# Side-chain swaps in a minibinder against a MarR family regulator

The target is a DNA-binding transcriptional regulator of the MarR family.

Target sequence: MKAASRQVQFDELIHAPIRLRICASLAPLQWAEFAQLRDALEVADSVLSKHLKQLSEAGYVEVERFSKGGRSHVRVALTRNGRKAYIGHVAALRAMTDETT

Starting binder, 93 residues: SKFLEEGKEGAQQFLNNAFNAILKERKALPPEERPKALEKLAKKYEKEKEKLIKEFAKKADDPADIEEFKKFARETFKKVIDYFRELGEILLN

A model of the two together, with the target as the first chain:
């Protein structure tokens, strides 16, 4: 069931500049590591953490801690709902910028 | 198979690295130069993607795994490049 989930819908949570960039960065990937997102977005750890928490509480991202080589790592992915919301939000933005005059 | 799943994990890591490199290089350029730079970077990483597929195919025992890996790598790579092609029209940076 995929067609109904692509409704054009502006999403206030996703529209914040950093949260929009987080979702955009995750959309083409199955997952990204926290450090990769932080470096790509050029934000502080605490800023990224705060926005990921907000997205996670909305059910839009999953944040998974794992151990690799004895060191703690964090992996982030869009959920199915987060991906649907992001796609709908981008469609809403495109509709806003797509004028016929 | 286990080999296919390990291959997909490696391809995903390659794609994450490519994504981050493109984003960083793109940000260092004026917006008007970004589309041409993107296409140059896309050609670079497409060659590396093809190398990754070749390496998988040399080691894989099952032709069905080779086909599934090619599809996975090709489709996911296209999503990464298309993200950057669309980014300059809708999203800042």
């Amino acid at each position: 069931m995929k067609a109904a989930s692509r409704q054009v819908q502006f999403d206030e949570l996703i529209h914040a500049p950093i949260r929009l960039r987080i979702c955009a960065s995750l959309a083409p990937l199955q997952w990204a590591e926290f450090a990769q997102l932080r470096d790509a977005l050029e934000v502080a750890d605490s800023v990224l953490s705060k926005h990921l928490k907000q997205l996670s509480e909305a059910g839009y991202v999953e944040v998974e801690r794992f151990s690799k080589g004895g060191r703690s790592h964090v992996r982030v992915a869009l959920t199915r709902n987060g991906r649907k919301a992001y796609i709908g939000h981008v469609a809403a933005l495109r509709a806003m910028t797509d004028e016929t005059t | 198979s286990k080999f296919l799943e390990e291959g997909k994990e490696g391809a995903q890591q390659f794609l994450n690295n490519a994504f981050n490199a493109i984003l960083k290089e793109r940000k260092a350029l004026p917006p008007e130069e970004r589309p041409k730079a993107l296409e140059k970077l896309a050609k670079k990483y497409e060659k590396e993607k093809e190398k990754l597929i070749k390496e998988f195919a040399k080691k894989a025992d099952d032709p069905a795994d080779i086909e599934e890996f090619k599809k996975f790598a090709r489709e996911t790579f296209k999503k990464v490049i298309d993200y950057f092609r669309e980014l300059g029209e809708i999203l800042l940076n």

The site centers on a target loop running from Pro28 to Glu33. Helices flank it, with Ala24 and Ser25 on one side and Gln36, Leu37 and Ala40 on the other. The binder meets this surface with helices 1 and 3, and forms salt bridges to the target's Glu42 and Arg75.

Each round mutates the best design so far, the incumbent. All structures and binding effects here are a prediction model's plausible estimates, and none has been measured.

## Round 1: F72S and Y83E

On binder helix 3, Phe72 rests against the target's Gln30, while Tyr83 covers the target's Ala24 and Pro28. Predicted binding is greatly reduced when both are replaced.

The variant has no reliable docked structure to inspect. Losing aromatic packing or placing a charge beside nonpolar residues could be costly, but the two mutations cannot be separated.

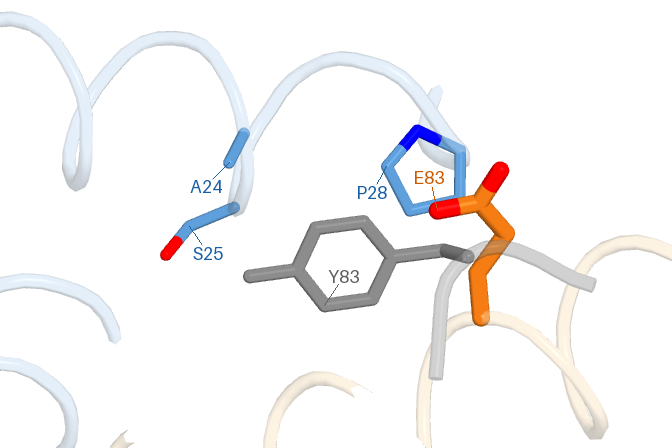
Y83E near target Ala24, Ser25 and Pro28, with the old side chain in gray, the new one in orange and target residues in blue. Throughout, dashed lines are the polar contacts of just the one model drawn; a bond that most other predictions lack is treated as absent in the text.

## Round 2: L23E and E86W

Leu23, on binder helix 1, contacts target Ala40, and Glu86 on helix 3 just grazes target Arg94. The pair underperforms in silico.

Its placement on the target is uncertain, so any explanation is tentative. Glutamate may be a poor neighbor for alanine's methyl group, or the bulky tryptophan may not fit.

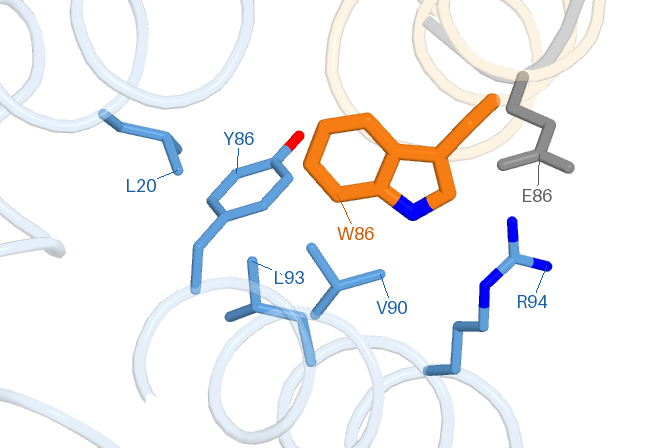
E86W with target Tyr86, Val90 and Arg94.

## Round 3: K79I and Y83F

The binder's Lys79 and Tyr83 both lie against target Pro28, and the tyrosine also reaches target Ala24. Predicted affinity decreases.

Both mutations make helix 3 more hydrophobic, which might seem to suit a proline. With no dependable model of the complex, contacts cannot explain the loss.

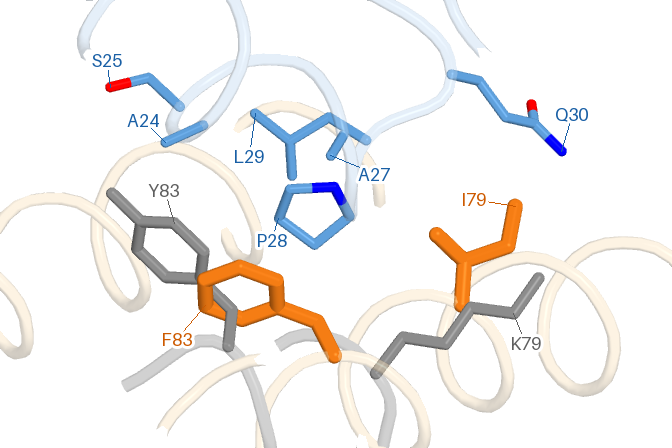
K79I and Y83F around target Ala24, Pro28 and Leu29.

## Round 4: Q12S

Gln12 on binder helix 1 sits against Gln30 and Trp31 of the target loop. The serine variant outperforms the starting design in silico and becomes the incumbent.

Serine touches the same residues. A shorter side chain may fit more comfortably against the loop, though the contacts alone do not show why.

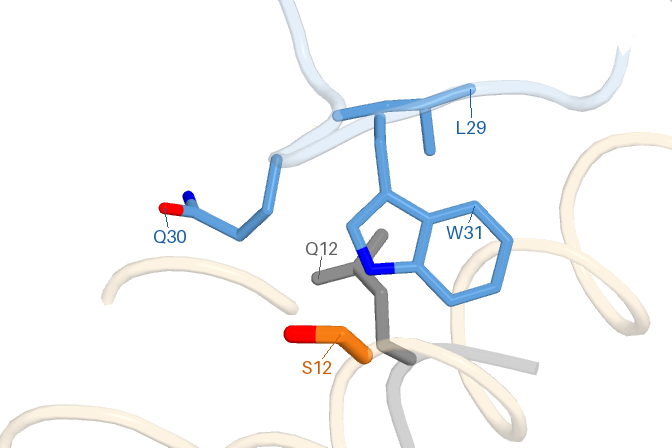
Q12S beside target Leu29, Gln30 and Trp31.

## Round 5: N20F

Farther along helix 1, Asn20 touches target Gln36 and hydrogen-bonds to it. Phenylalanine here is predicted to stabilize the complex greatly, and it is carried forward.

The ring contacts target Leu29, Ala32, Gln36, Leu37 and Ala40. Covering this largely hydrophobic patch probably more than repays the lost hydrogen bond. Nearby, binder Gln13 gains a hydrogen bond to target Glu33, binder Asn16 switches its backbone partner from target Trp31 to Glu33, and binder Leu23 loses its packing against target Ala40.

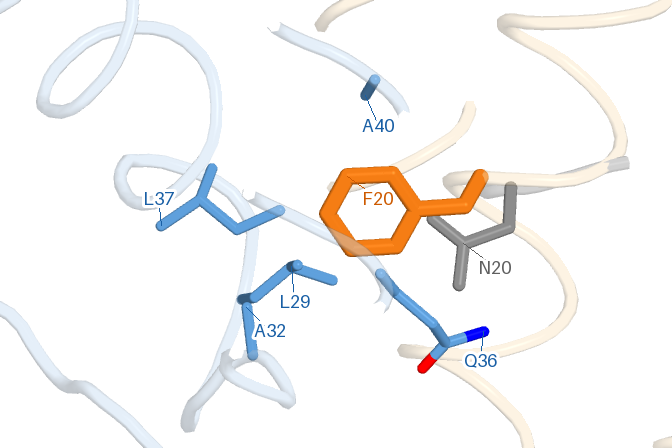
N20F among target Leu29, Ala32, Gln36, Leu37 and Ala40.

## Round 6: E9D

Glu9, early in binder helix 1, forms a salt bridge with target Arg75. Predicted binding is essentially unchanged with aspartate, so the incumbent stays.

The shorter acid still reaches the arginine, which suggests that either length serves.

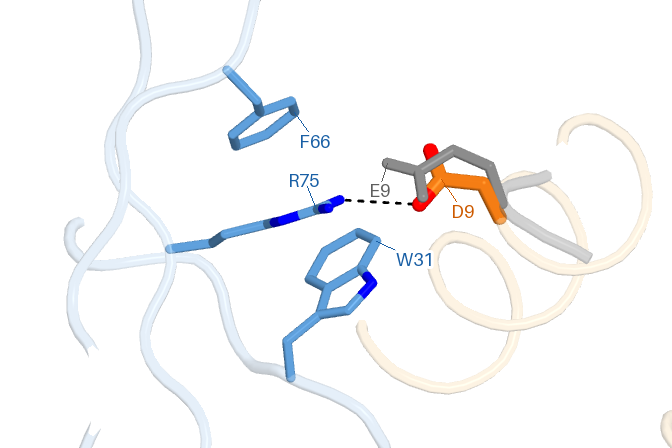
E9D with target Trp31, Phe66 and Arg75.

## Round 7: N16S and L92F

Binder Asn16 leans on target Trp31 and hydrogen-bonds to target Gln36 and the Glu33 backbone. Leu92, in the binder's tail, touches target Ala24. The variant is about level by the score and is not kept.

Ser16 bonds to the target's Trp31 backbone instead, while Phe92 spans target Ala24 and Ser25. The mutations may each be neutral, or they may offset one another.

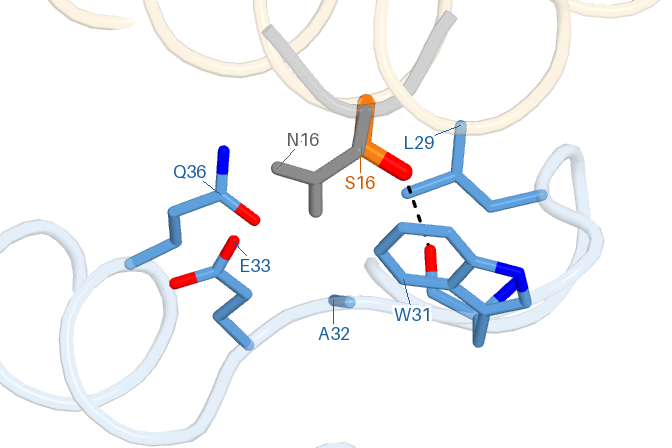
N16S facing target Trp31, Glu33 and Gln36.

## Round 8: Y83P

In the incumbent, Tyr83 lies across target Ala24, Ala27 and Pro28, with hydrogen bonds to the target's Ala24 backbone and Tyr86. With proline, predicted affinity decreases sharply.

Pro83 touches only target Pro28, and helix 1 loses its hydrogen bonds to target Glu33. Proline lacks the backbone NH that a helix relies on, so it may distort helix 3 and unsettle the wider interface.

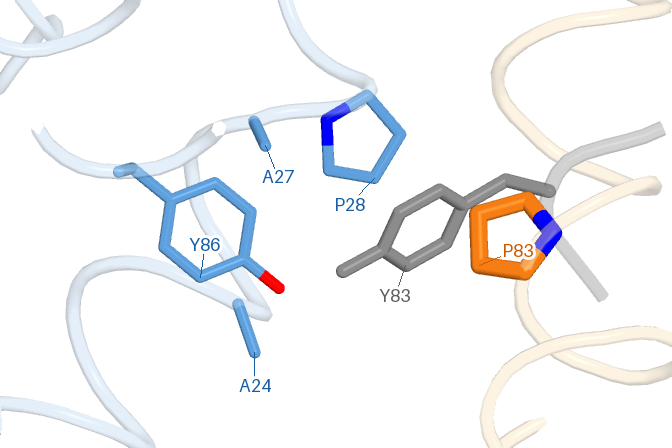
Y83P near target Ala24, Ala27, Pro28 and Tyr86.

## Round 9: V80I

Val80 on binder helix 3 meets target Pro28, and isoleucine lengthens it by one carbon. The result is far inferior by the score.

Ile80 contacts target Leu29 instead. Binder Phe20 loses touch with target Leu37, and the hydrogen bonds to target Glu33 disappear. The extra bulk probably nudges a closely fitted interface out of place.

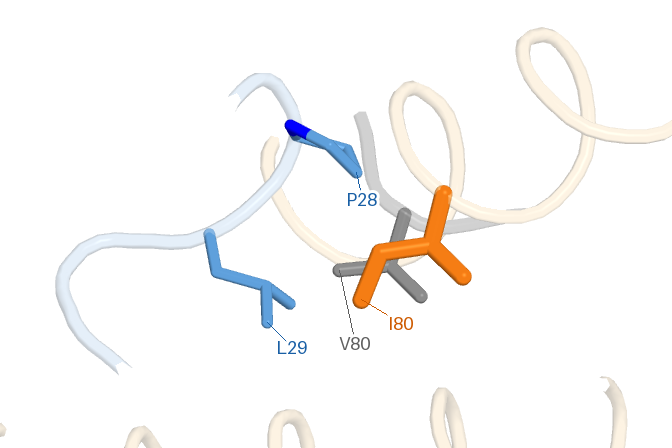
V80I beside target Pro28 and Leu29.

## Round 10: Y83N

This mutation removes the binder ring that covers target Ala24, Ala27 and Pro28, along with its hydrogen bonds. Predicted affinity holds about steady, and the incumbent remains.

Like proline, Asn83 keeps only the contact with target Pro28. The tyrosine's other contacts therefore seem dispensable here, which points to the backbone as proline's problem.

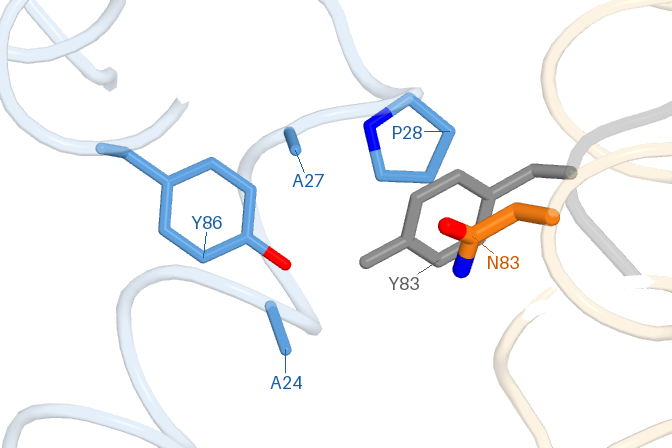
Y83N with target Ala24, Ala27, Pro28 and Tyr86.

## Round 11: T76N and Y83A

Thr76 on binder helix 3 only brushes target Gln30, while binder Tyr83 spans target Ala24, Ala27 and Pro28. Predicted binding is improved, and both mutations join the incumbent.

Asn76 lies against target Gln30 and hydrogen-bonds to it, and binder Ser12 gains a bond to the same residue. Ala83 retains contact with target Pro28. The gain could come from the new polar contacts, from alanine's preference for helices, or from both.

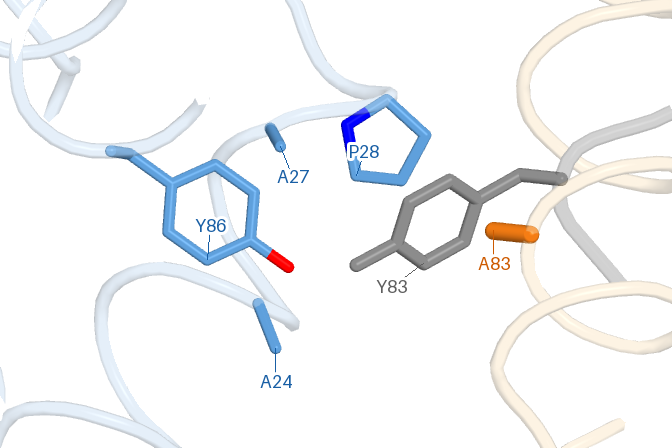
Y83A near target Ala24, Ala27, Pro28 and Tyr86.

## Round 12: L15T and F20Y

Binder Leu15 makes glancing contact with target Leu29 and Gln30, and binder Phe20 now covers target Ala32, Gln36, Leu37 and Ala40. Together, these mutations are predicted to destabilize the complex severely.

Tyr20 still covers the patch, but helix 1 loses hydrogen bonds to target Gln30 and Glu33. The hydroxyl may be costly to bury, or threonine, a poorer helix former than leucine, may weaken the binder's fold.

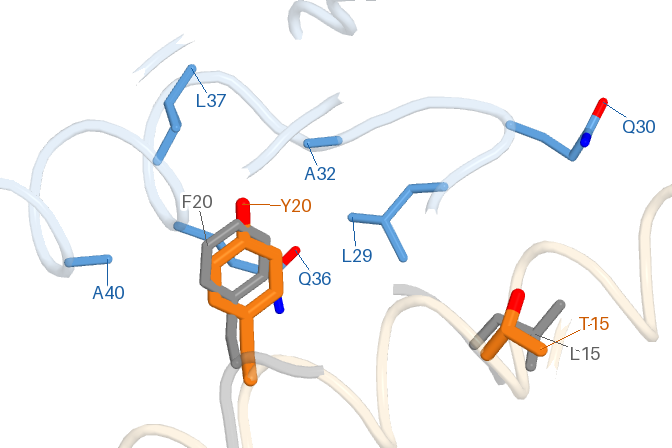
L15T and F20Y with target Leu29, Gln30, Gln36 and Leu37.

## Round 13: F20A

Here the binder ring resting on target Ala32, Gln36, Leu37 and Ala40 is cut back to a methyl group. The variant underperforms the incumbent in silico.

Ala20 reaches only target Gln36. Binder Leu23 regains its packing against target Ala40, but this apparently cannot replace the ring's hydrophobic coverage.

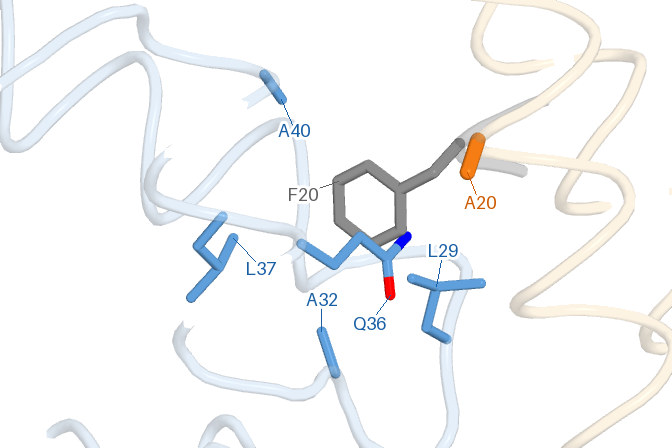
F20A opposite target Ala32, Gln36, Leu37 and Ala40.

## Round 14: K27Q

Lys27, near the end of binder helix 1, pairs with target Glu42 in a salt bridge. Glutamine leaves predicted binding about the same and is not adopted.

Gln27 has no consistent partner on the target. The bridge probably adds little, as is common for charge pairs exposed to water.

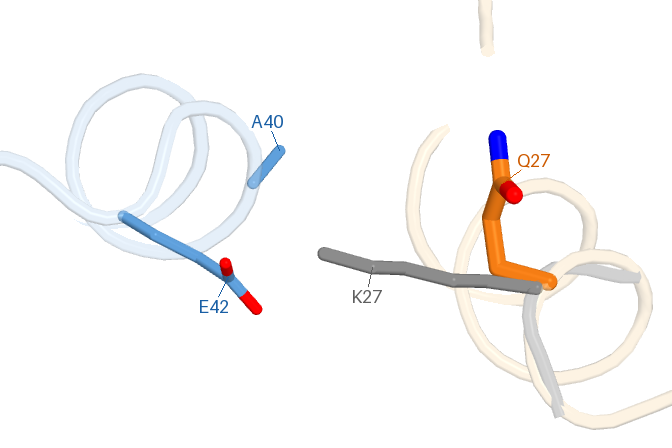
K27Q near target Ala40 and Glu42.

## Round 15: N16S and L23K

Binder Asn16 engages target Trp31, Glu33 and Gln36, whereas binder Leu23 scarcely reaches target Ala40. In silico the pair roughly ties with the incumbent, which is retained.

Ser16 keeps the hydrogen bond to target Gln36, and Lys23 settles against target Ala40, presumably through its hydrocarbon stem. Both positions appear tolerant, although opposing effects could be hidden.

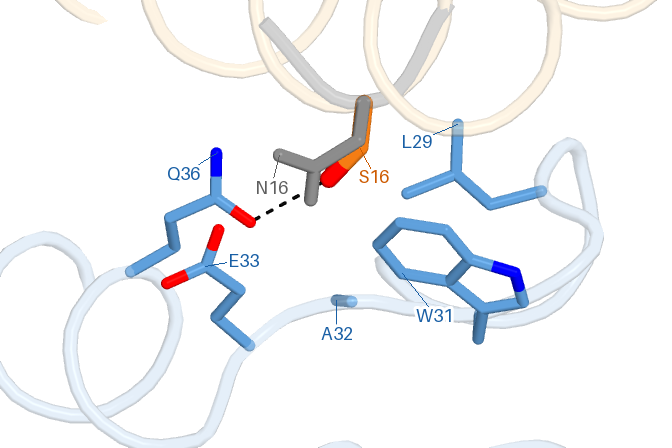
N16S beside target Trp31, Glu33 and Gln36.

## Round 16: L91I

Leu91, at the end of binder helix 3, touches target Ala24. Predicted affinity hardly moves, so leucine stays.

Isoleucine makes the same contact, suggesting that this spot accepts either branching pattern.

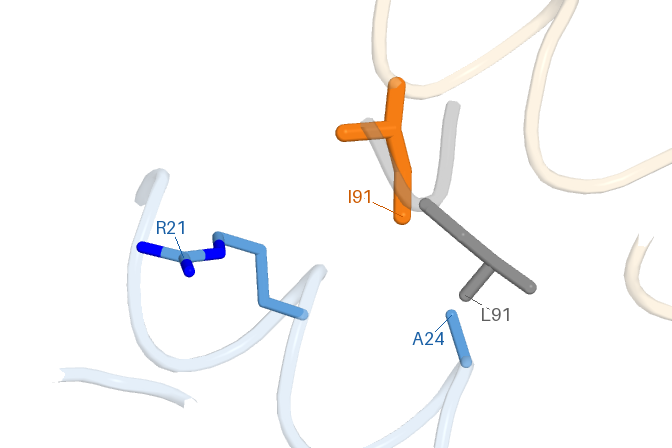
L91I near target Arg21 and Ala24, with the old binder laid onto the new pose.

## Round 17: S12N and F20H

Binder Ser12 nestles against target Gln30 and Trp31, hydrogen-bonding to the former. Binder Phe20 sits on target Ala32, Gln36, Leu37 and Ala40. Predicted binding is reduced by a wide margin.

Asn12 keeps the packing but loses the hydrogen bond, and His20 touches only target Gln36. The bonds to target Glu33 also vanish. The smaller, more polar ring probably suits the patch poorly, though the larger residue at position 12 may share the blame.

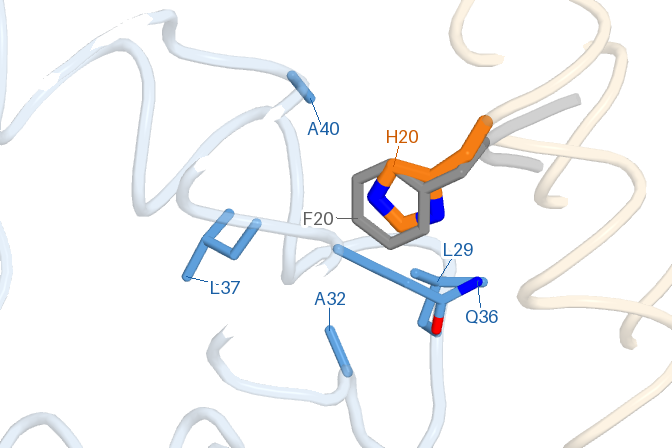
F20H among target Leu29, Ala32, Gln36, Leu37 and Ala40.

## The design with Q12S, N20F, T76N and Y83A

The best design overall is the incumbent from round 11, which is far superior to the start by the score and has a confidently predicted interface.

Final binder: SKFLEEGKEGASQFLNNAFFAILKERKALPPEERPKALEKLAKKYEKEKEKLIKEFAKKADDPADIEEFKKFARENFKKVIDAFRELGEILLN

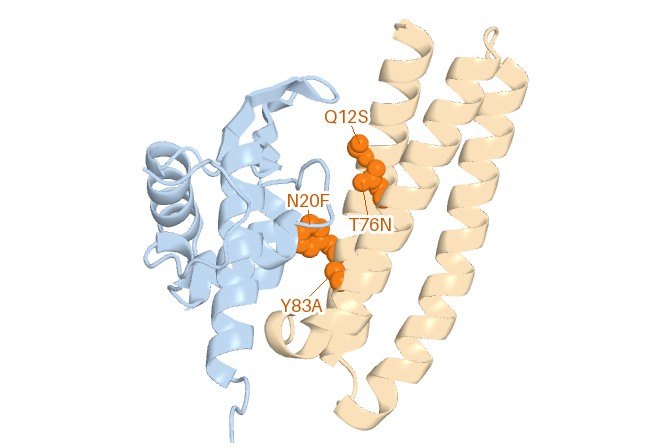
The whole final complex, with the target in pale blue, the binder in pale orange and side chains that differ from the start as orange spheres.

## What this target wants from a binder

Above all, the predictions favor phenylalanine at binder position 20, covering target Ala32, Gln36, Leu37 and Ala40. Asparagine and alanine fare worse there. So do tyrosine and histidine, though each is tested only alongside another mutation.

Along the target loop, the models favor compact polar residues. Binder Ser12 and Asn76 hydrogen-bond to target Gln30, while binder Gln13 and Asn16 engage target Trp31 and Glu33. Around target Pro28, the favored binder keeps Phe19, Lys79 and Val80, and position 83 needs no ring: alanine does well in combination with Asn76.

The edges look more forgiving, accepting either acid at binder position 9, glutamine at 27 and isoleucine at 91. The predictions argue most clearly against proline at 83, extra bulk at 80 and giving up the nonpolar ring at 20.